User: My target is a dioxygenase from Neisseriaceae, or possibly one domain of it: MMSDFTEITQFIQTASSAEVRETLDFLLNECTLDQTPNAETVRQWLQILQQRGGKFEKMTMLCTEFLQDTEQ

My starting design is this antibody Fv: VH: EVQLVQSGAEVKKPGASVKVSCKASGYTFTKYSIHWVRQAPGQGLEWIGGITIKSGYIIYRRKFQGRVTMTADTSTSTVYMELSSLRSEDTAVYYCARLYKRGRLYWGQGTLVTVSS VL: DVQVTQSPSSLSASVGDRVTITCRSSQSNKKLSGLRTLSWYLHKPGKAPQLLIYEASKLESGVPDRFSGSGSGTDFTLTISSLQPEDFATYYCMQKHLIRLTFGQGTKVEIK

Predicted starting complex, target first:
């Protein structure tokens, strides 16, 4: 079971945009894990994806939407 | 009570298309992905693909890429799978299944699609 | 692509026997292995598949405790401790990685 999302954070730094999209769509939109990422973790992912550039714009939107939903 | 209720059996000729529906009830439709799995006579279960309802993100098994289309209608809580250019080997029972927490699939009753000339 | 291979393809057993079915997955992508899960399903002709075991070893609610699962990584086992007449079925393991699903080819269990 994934408990601290460190492997995911490392994966996001180097994985292709297709791999990141599939992974983040699962993590941010599926309710299949016992633990979901917290806002601090998702903000870290957002920052990484913004630094990686325009191919990751959809993934930054997924993070931003998740953060907006979590604050409600 | 969670239910996935599928449309009825279909008989099609080679080259035609079929569209199977899967109506979900008893849970928040947008919260879980829906998958399609088939079983041809004498064969095992075969994953076709899945759709994440909330985002509309879709993954098809490579074998079906180009022939399958999955869509969802949130107003009726219904998912559709359309398979085109049908061949006799597409004869199978087609199941929809909800992917629930911790990797659990819960299945519809199945839809027999028969492709014969 | 991930391949999942079950063994045996079929078996014959008597009521009361201990039955063991194995499932081995290929590892075509080792990234994010912590997000992989394995589950076991029972499938009878004319019925929808039924979940037995999730997360390799967790028993689904309402499933008799004669069913158990074990294993991790690439090698998994379903055990039926004392086979009952209603356990005639084909059993499938399924690996889930993110939303991608891969079924084993199935194991048909027949009573002698």
């Amino acid at each position: 079971m994934m408990s601290d999302f460190t492997e995911i954070t490392q994966f996001i730094q180097t994985a292709s945009s297709a791999e990141v999209r599939e992974t983040l769509d699962f993590l941010l939109n599926e309710c299949t894990l016992d633990q979901t990422p917290n806002a601090e973790t998702v903000r870290q992912w957002l920052q990484i994806l913004q630094q990686r550039g325009g191919k990751f714009e959809k993934m930054t939107m997924l993070c931003t939407e998740f953060l907006q939903d979590t604050e409600q | 009570e969670v239910q996935l209720v599928q449309s009825g059996a279909e008989v099609k000729k080679p080259g035609a298309s079929v569209k199977v529906s899967c109506k979900a009830s008893g849970y928040t439709f947008t919260k879980y992905s829906i998958h399609w799995v088939r079983q041809a006579p004498g064969q095992g279960l075969e994953w076709i693909g899945g759709i994440t309802i909330k985002s509309g993100y879709i993954i098809y098994r490579r074998k079906f890429q180009g022939r399958v289309t999955m869509t969802a209608d949130t107003s009726t809580s219904t998912v559709y799978m359309e398979l085109s250019s049908l061949r006799s080997e597409d004869t199978a029972v087609y199941y929809c299944a909800r992917l629930y927490k911790r990797g659990r699939l819960y299945w519809g009753q199945g839809t027999l699609v028969t492709v014969s000339s | 692509d991930v391949q999942v291979t079950q063994s045996p393809s079929s078996l014959s057993a008597s009521v009361g026997d201990r039955v063991t079915i194995t499932c081995r997955s290929s590892q075509s992508n080792k990234k994010l292995s912590g997000l992989r899960t394995l589950s076991w399903y029972l499938h009878k002709p004319g019925k929808a598949p039924q979940l037995l075991i999730y997360e390799a070893s967790k028993l689904e609610s309402g499933v008799p405790d004669r069913f158990s699962g074990s294993g991790s990584g690439t090698d998994f086992t379903l055990t039926i401790s004392s086979l009952q007449p209603e356990d005639f079925a084909t059993y499938y393991c399924m690996q889930k990685h993110l939303i991608r699903l891969t079924f084993g080819q199935g194991t048909k269990v027949e009573i002698k």

How does it sit on the target?

Expert: With each chain numbered sequentially, the heavy-chain loops lie along the target's helix from R21 to D25 and the following loop from E30 to D34. Light-chain CDR-L3 meets that helix at E22, T23 and F26, while CDR-L1 reaches another target helix at E7, I8 and F11. All structures and binding effects here are computed and would need experiments to confirm them.

User: The first round is light-chain L98T, where the leucine rests against target E22, T23 and F26. Is the variant a stronger or weaker binder than the start?

Expert: Weaker, by prediction, so the start remains the working design. The variant cannot be placed reliably on the target, leaving its contacts unknown. A short, polar threonine may cover the helix less well than leucine.

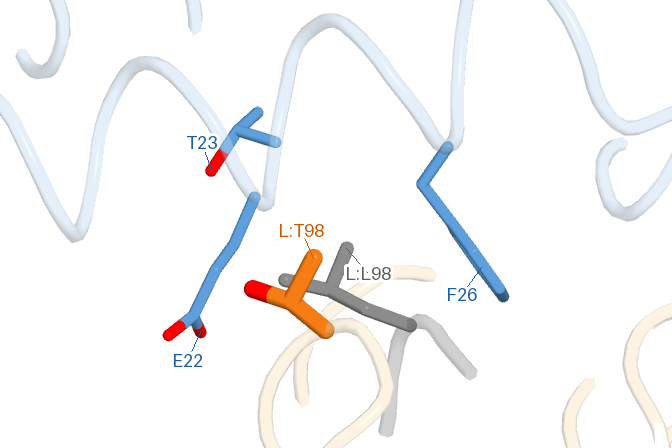
Light-chain L98T beside target E22, T23 and F26, with the old side chain gray, the new one orange and target residues blue. In every panel, a dashed line is a polar contact in that particular model; the discussion ignores those that don't recur across predictions.

User: Light-chain G34 in CDR-L1 only grazes target E7. Would G34F be expected to raise or lower binding?

Expert: Raise it, most likely, and G34F joins the working design. The phenylalanine lies against target M2, E7 and I8. Glycine has no side chain, so the ring probably adds buried nonpolar surface near the target's N-terminus.

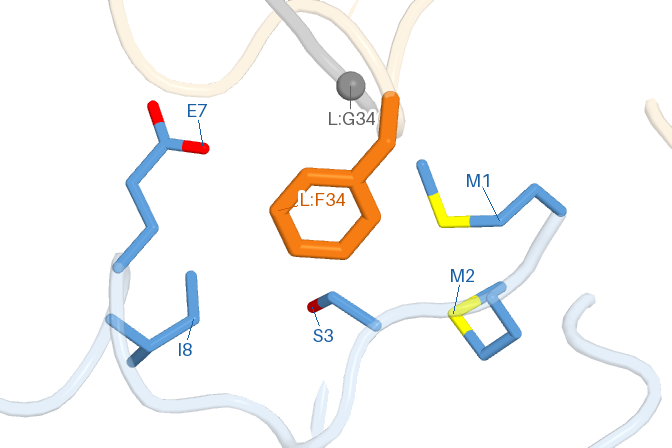
Light-chain G34F with target M2, E7 and I8.

User: Light-chain K96 in CDR-L3 hardly reaches target F26. Suppose someone swaps in K96R. Is that an upgrade?

Expert: Yes, a large predicted upgrade, and it is carried forward. The arginine settles against target F26, as does light-chain L35, which leaves target L33. Light-chain F34 trades target M2 and E7 for D4. Better packing around the target's aromatic ring may contribute, though several contacts shift together.

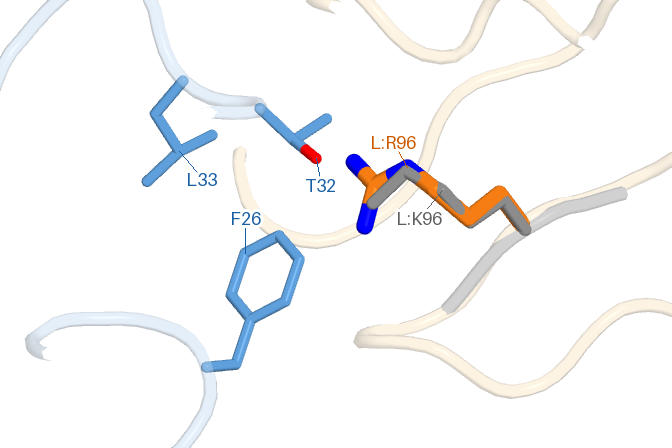
Light-chain K96R with target F26, T32 and L33.

User: Heavy-chain K31 in CDR-H1 touches target C31, and their backbones share a hydrogen bond. Is binding lost or gained with K31V?

Expert: Predicted binding declines, so the lysine stays. Valine still touches target C31, but the backbone bond disappears, and light-chain F34 leaves target D4. Valine branches close to the backbone and may disfavor the shape that bond needs.

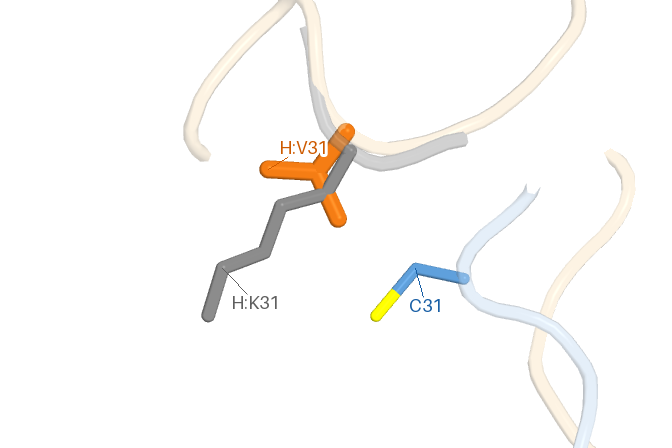
Heavy-chain K31V with target C31.

User: Light-chain R96 now leans on target F26. After R96S, how well does the antibody bind?

Expert: About as well as before, the predictions say, and arginine is kept. Serine makes no lasting target contact. Light-chain L35 moves from target F26 back to L33, light-chain F34 regains target E7, and heavy-chain T52 hydrogen-bonds to target E30. These shifts may compensate, but arginine's own contact seems insufficient to explain its advantage over lysine.

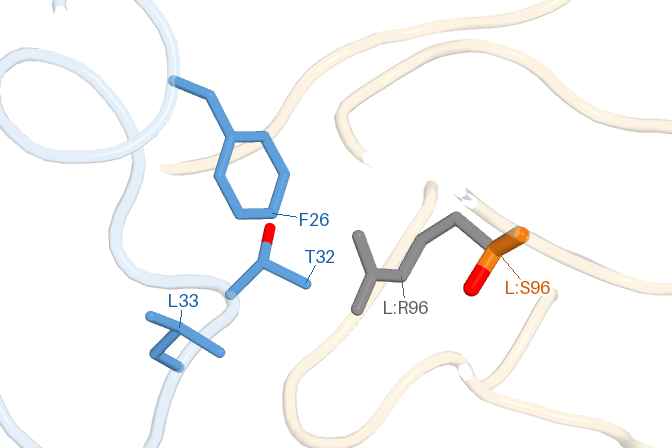
Light-chain R96S with target F26, T32 and L33.

User: Heavy-chain Y57 in CDR-H2 lies across target R21, E22 and D25. Is the Y57N variant stronger or weaker than the working design?

Expert: Neither, it is predicted to be about on par, and tyrosine stays. Asparagine touches only target D25, which suggests that the ring's contacts with target R21 and E22 are dispensable.

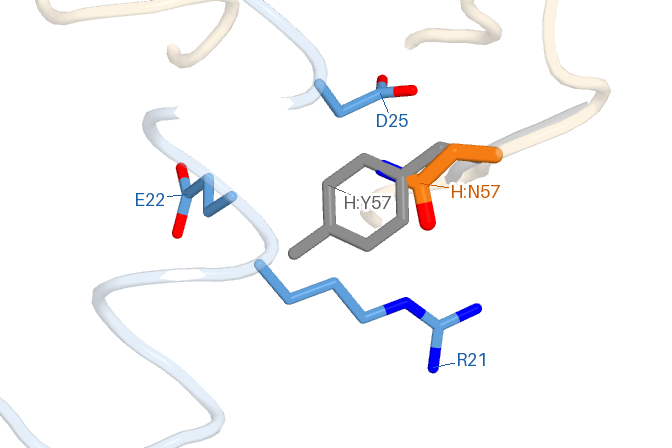
Heavy-chain Y57N with target R21, E22 and D25.

User: Back at heavy-chain K31, with its packing and backbone bond to target C31, would K31S raise or lower binding?

Expert: Neither; binding is expected to be unchanged, so the working design keeps lysine. Serine preserves both the packing and the bond. Set beside valine, this suggests that backbone geometry matters more here than side-chain length or charge.

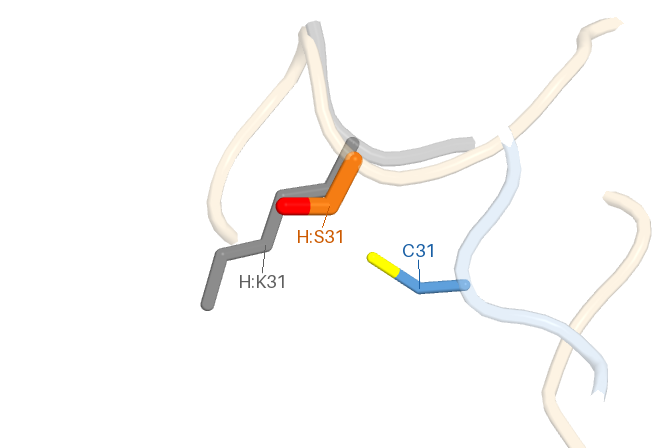
Heavy-chain K31S with target C31.

User: Light-chain R100 in CDR-L3 presses against target E22 and forms a salt bridge with it. Would swapping in R100Y be an upgrade?

Expert: No, a large predicted downgrade, and it is dropped. Tyrosine touches target E22 and hydrogen-bonds to it, but a neutral side chain cannot replace the charge pairing, a likely part of the cost. Among other shifts, heavy-chain S33 loses a hydrogen bond to target E30, and heavy-chain I59 leaves target E22.

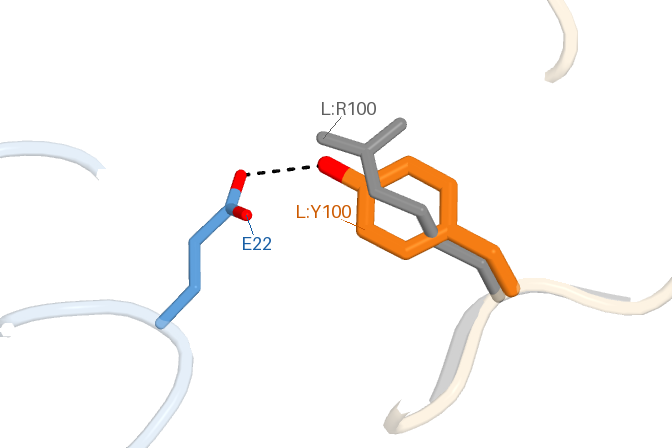
Light-chain R100Y with target E22.

User: The next round returns to light-chain R96, against target F26. Is binding lost or gained with R96I?

Expert: Modelled binding declines, so arginine remains. Isoleucine finds no stable contact, and heavy-chain K31 loses its backbone bond to target C31. Serine also lacks contacts yet is tolerated, so the cause may be indirect, perhaps a branched side chain disturbing neighboring loops.

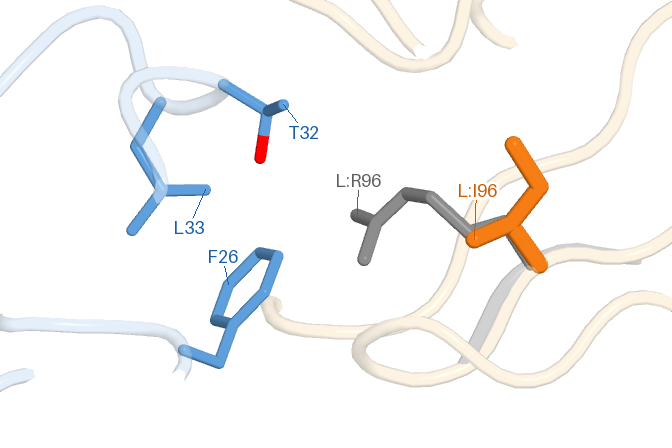
Light-chain R96I with target F26, T32 and L33.

User: Heavy-chain Y57 spans target R21, E22 and D25. How well does the design bind after Y57W?

Expert: Far less well, by prediction, and the change is set aside. Tryptophan keeps target E22 and D25 but loses R21. Target E30 loses a hydrogen bond from heavy-chain S33 while gaining contact with heavy-chain T52 and light-chain I99. The larger ring may nudge the interface out of alignment.

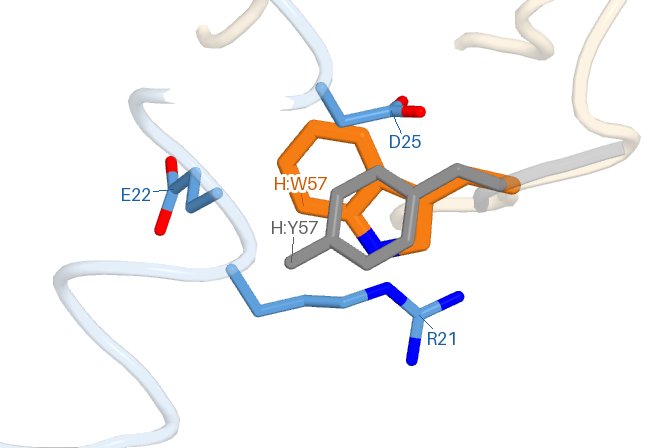
Heavy-chain Y57W with target R21, E22 and D25.

User: Heavy-chain R102 in CDR-H3 makes a backbone-to-backbone hydrogen bond with target T32 and a salt bridge with target D34. Is the R102S variant stronger or weaker?

Expert: Neither, its computed binding is about level with the working design, which stays as it is. Serine keeps the backbone bond and gives up the salt bridge. That charge pair apparently adds little, as is common when water can reach one.

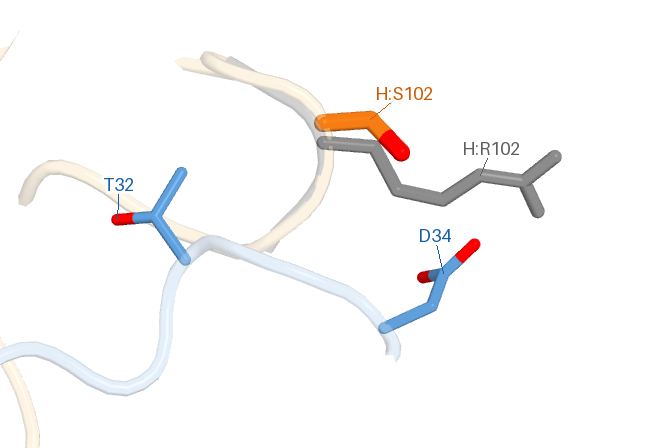
Heavy-chain R102S with target T32 and D34.

User: Light-chain R100 has both packing and a salt bridge at target E22. Would R100K be expected to raise or lower binding?

Expert: Lower it sharply, according to the predictions, so arginine stays. Lysine retains the salt bridge but loses the packing, and new contacts from heavy-chain K101 to target C31 and light-chain I99 to target E30 do not make up for it. Together with tyrosine, this suggests that the site needs both arginine's charge and its broad, flat end.

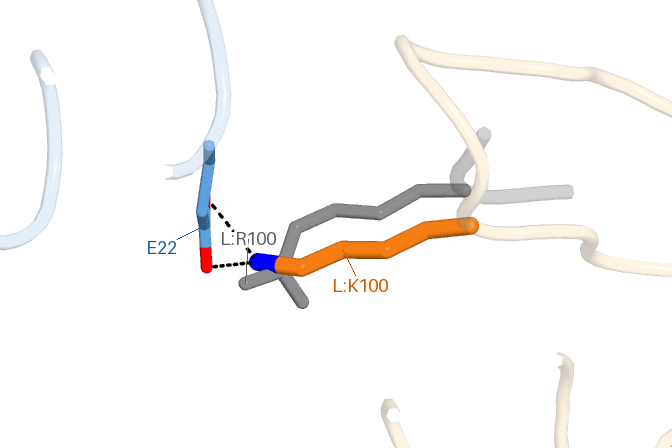
Light-chain R100K with target E22.

User: Suppose heavy-chain Y57, over target R21, E22 and D25, takes the change Y57R. Is that an upgrade?

Expert: No, a steep predicted downgrade, and tyrosine is retained. Arginine touches target E22 and D25 without forming a salt bridge to either, and loses R21. Asparagine loses that contact harmlessly, so the contacts do not explain the drop. A positive charge near target R21 is one possible cause.

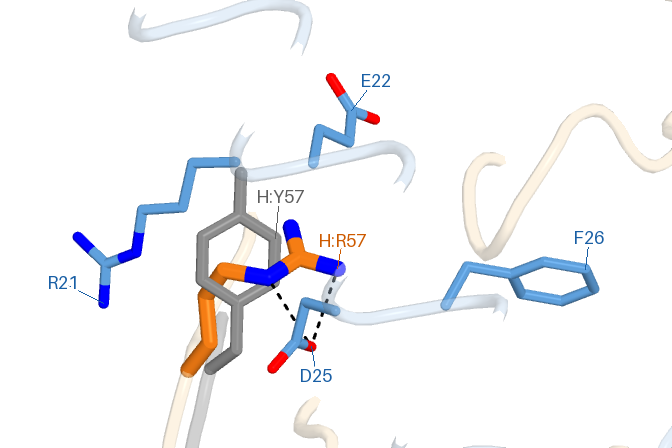
Heavy-chain Y57R with target R21, E22, D25 and F26.

User: Light-chain L98 sits against target E22, T23 and F26. Is binding lost or gained with L98F?

Expert: Predicted binding falls a long way, so leucine stays. Phenylalanine keeps target E22 and T23 but misses F26. Light-chain R96 also leaves target F26, light-chain R100 loses its packing with target E22, and heavy-chain S33 loses a hydrogen bond to target E30. The ring probably crowds its neighbors; since the smaller threonine also fares worse, the site seems to need a close fit.

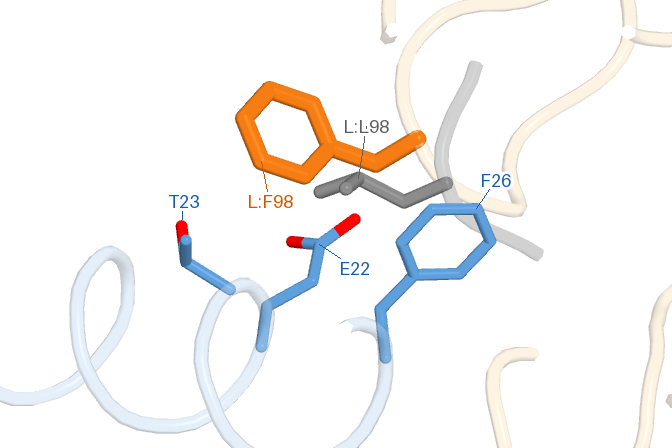
Light-chain L98F with target E22, T23 and F26.

User: Heavy-chain T52 in CDR-H2 hydrogen-bonds to target D25 and touches N29. After T52I, how well does the antibody bind?

Expert: Better than before, by prediction, and T52I enters the working design. Isoleucine gives up the hydrogen bond but nestles against target D25, N29 and E30. Even polar residues offer carbon surface, and the broader packing probably outweighs the lost bond.

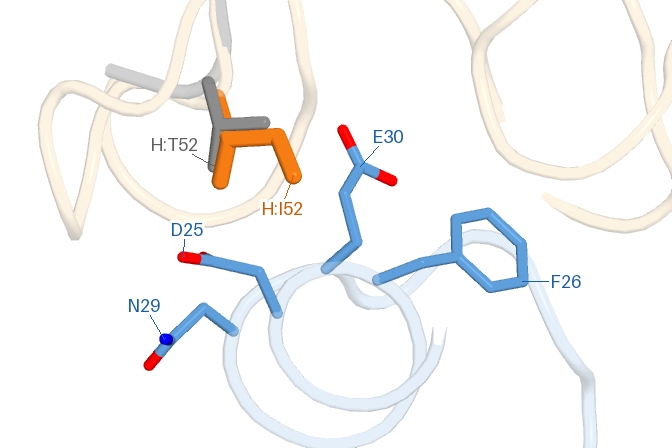
Heavy-chain T52I with target D25, F26, N29 and E30.

User: With heavy-chain I52 now against target D25, N29 and E30, is the I52Y variant stronger or weaker?

Expert: Much weaker in the predictions, so isoleucine is kept. Tyrosine contacts target D25, F26 and E30 and hydrogen-bonds to the F26 backbone. However, target N29 loses contact with this position and with heavy-chain K54 and S55, and heavy-chain K31 loses its backbone bond to target C31. The long ring may prop the surrounding loops away.

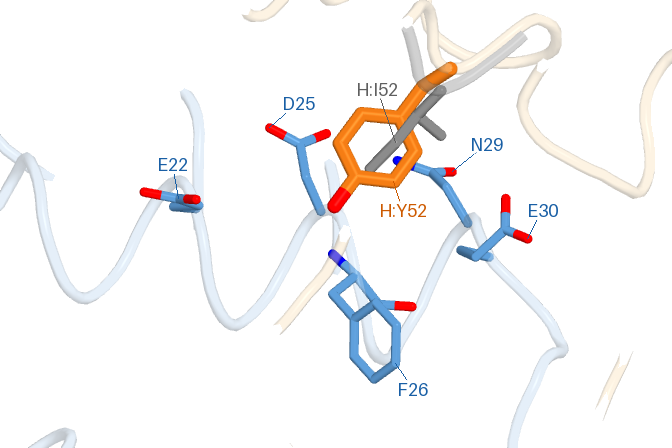
Heavy-chain I52Y with target D25, F26, N29 and E30.

User: Which design ranks highest overall?

Expert: The one combining light-chain G34F and K96R with heavy-chain T52I: VH: EVQLVQSGAEVKKPGASVKVSCKASGYTFTKYSIHWVRQAPGQGLEWIGGIIIKSGYIIYRRKFQGRVTMTADTSTSTVYMELSSLRSEDTAVYYCARLYKRGRLYWGQGTLVTVSS VL: DVQVTQSPSSLSASVGDRVTITCRSSQSNKKLSFLRTLSWYLHKPGKAPQLLIYEASKLESGVPDRFSGSGSGTDFTLTISSLQPEDFATYYCMQRHLIRLTFGQGTKVEIK

It is predicted to bind far better than the start, with a confidently modelled interface. In this complex, light-chain F34 lies against target F5 and I8, and light-chain R96 against target T32, so their exact partners vary between models.

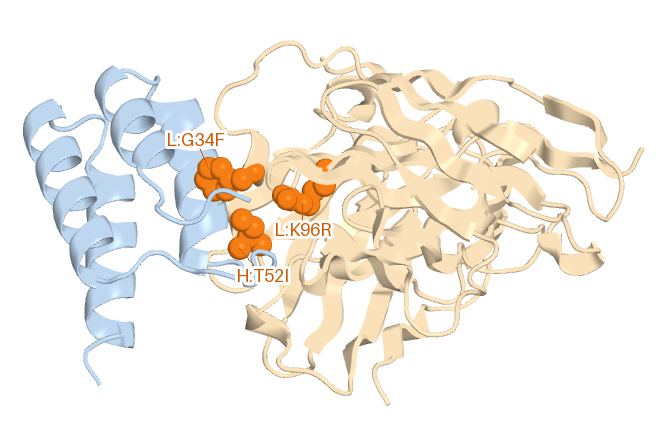
The whole final complex, with the target pale blue, the binder pale orange and side chains that differ from the start as orange spheres.

User: What does this target want from a binder?

Expert: The predictions favor a snug fit along the target from E22 to E30. That means arginine at light-chain 100 to pair with and cover target E22, leucine at light-chain 98 against target E22, T23 and F26, and a medium-sized nonpolar residue such as isoleucine at heavy-chain 52. They also favor phenylalanine over glycine at light-chain 34, near target I8, and arginine or serine over lysine or isoleucine at light-chain 96.

At target C31 and T32, backbone hydrogen bonds appear to count for more than charge, so serine can serve at heavy-chain 31 or 102. Heavy-chain 57 accepts tyrosine or asparagine.

The predictions disfavor valine at heavy-chain 31, tyrosine at heavy-chain 52, tryptophan or arginine at heavy-chain 57, threonine or phenylalanine at light-chain 98, and tyrosine or even lysine at light-chain 100. They favor added bulk only where there seems to be room for it without displacing the central contacts.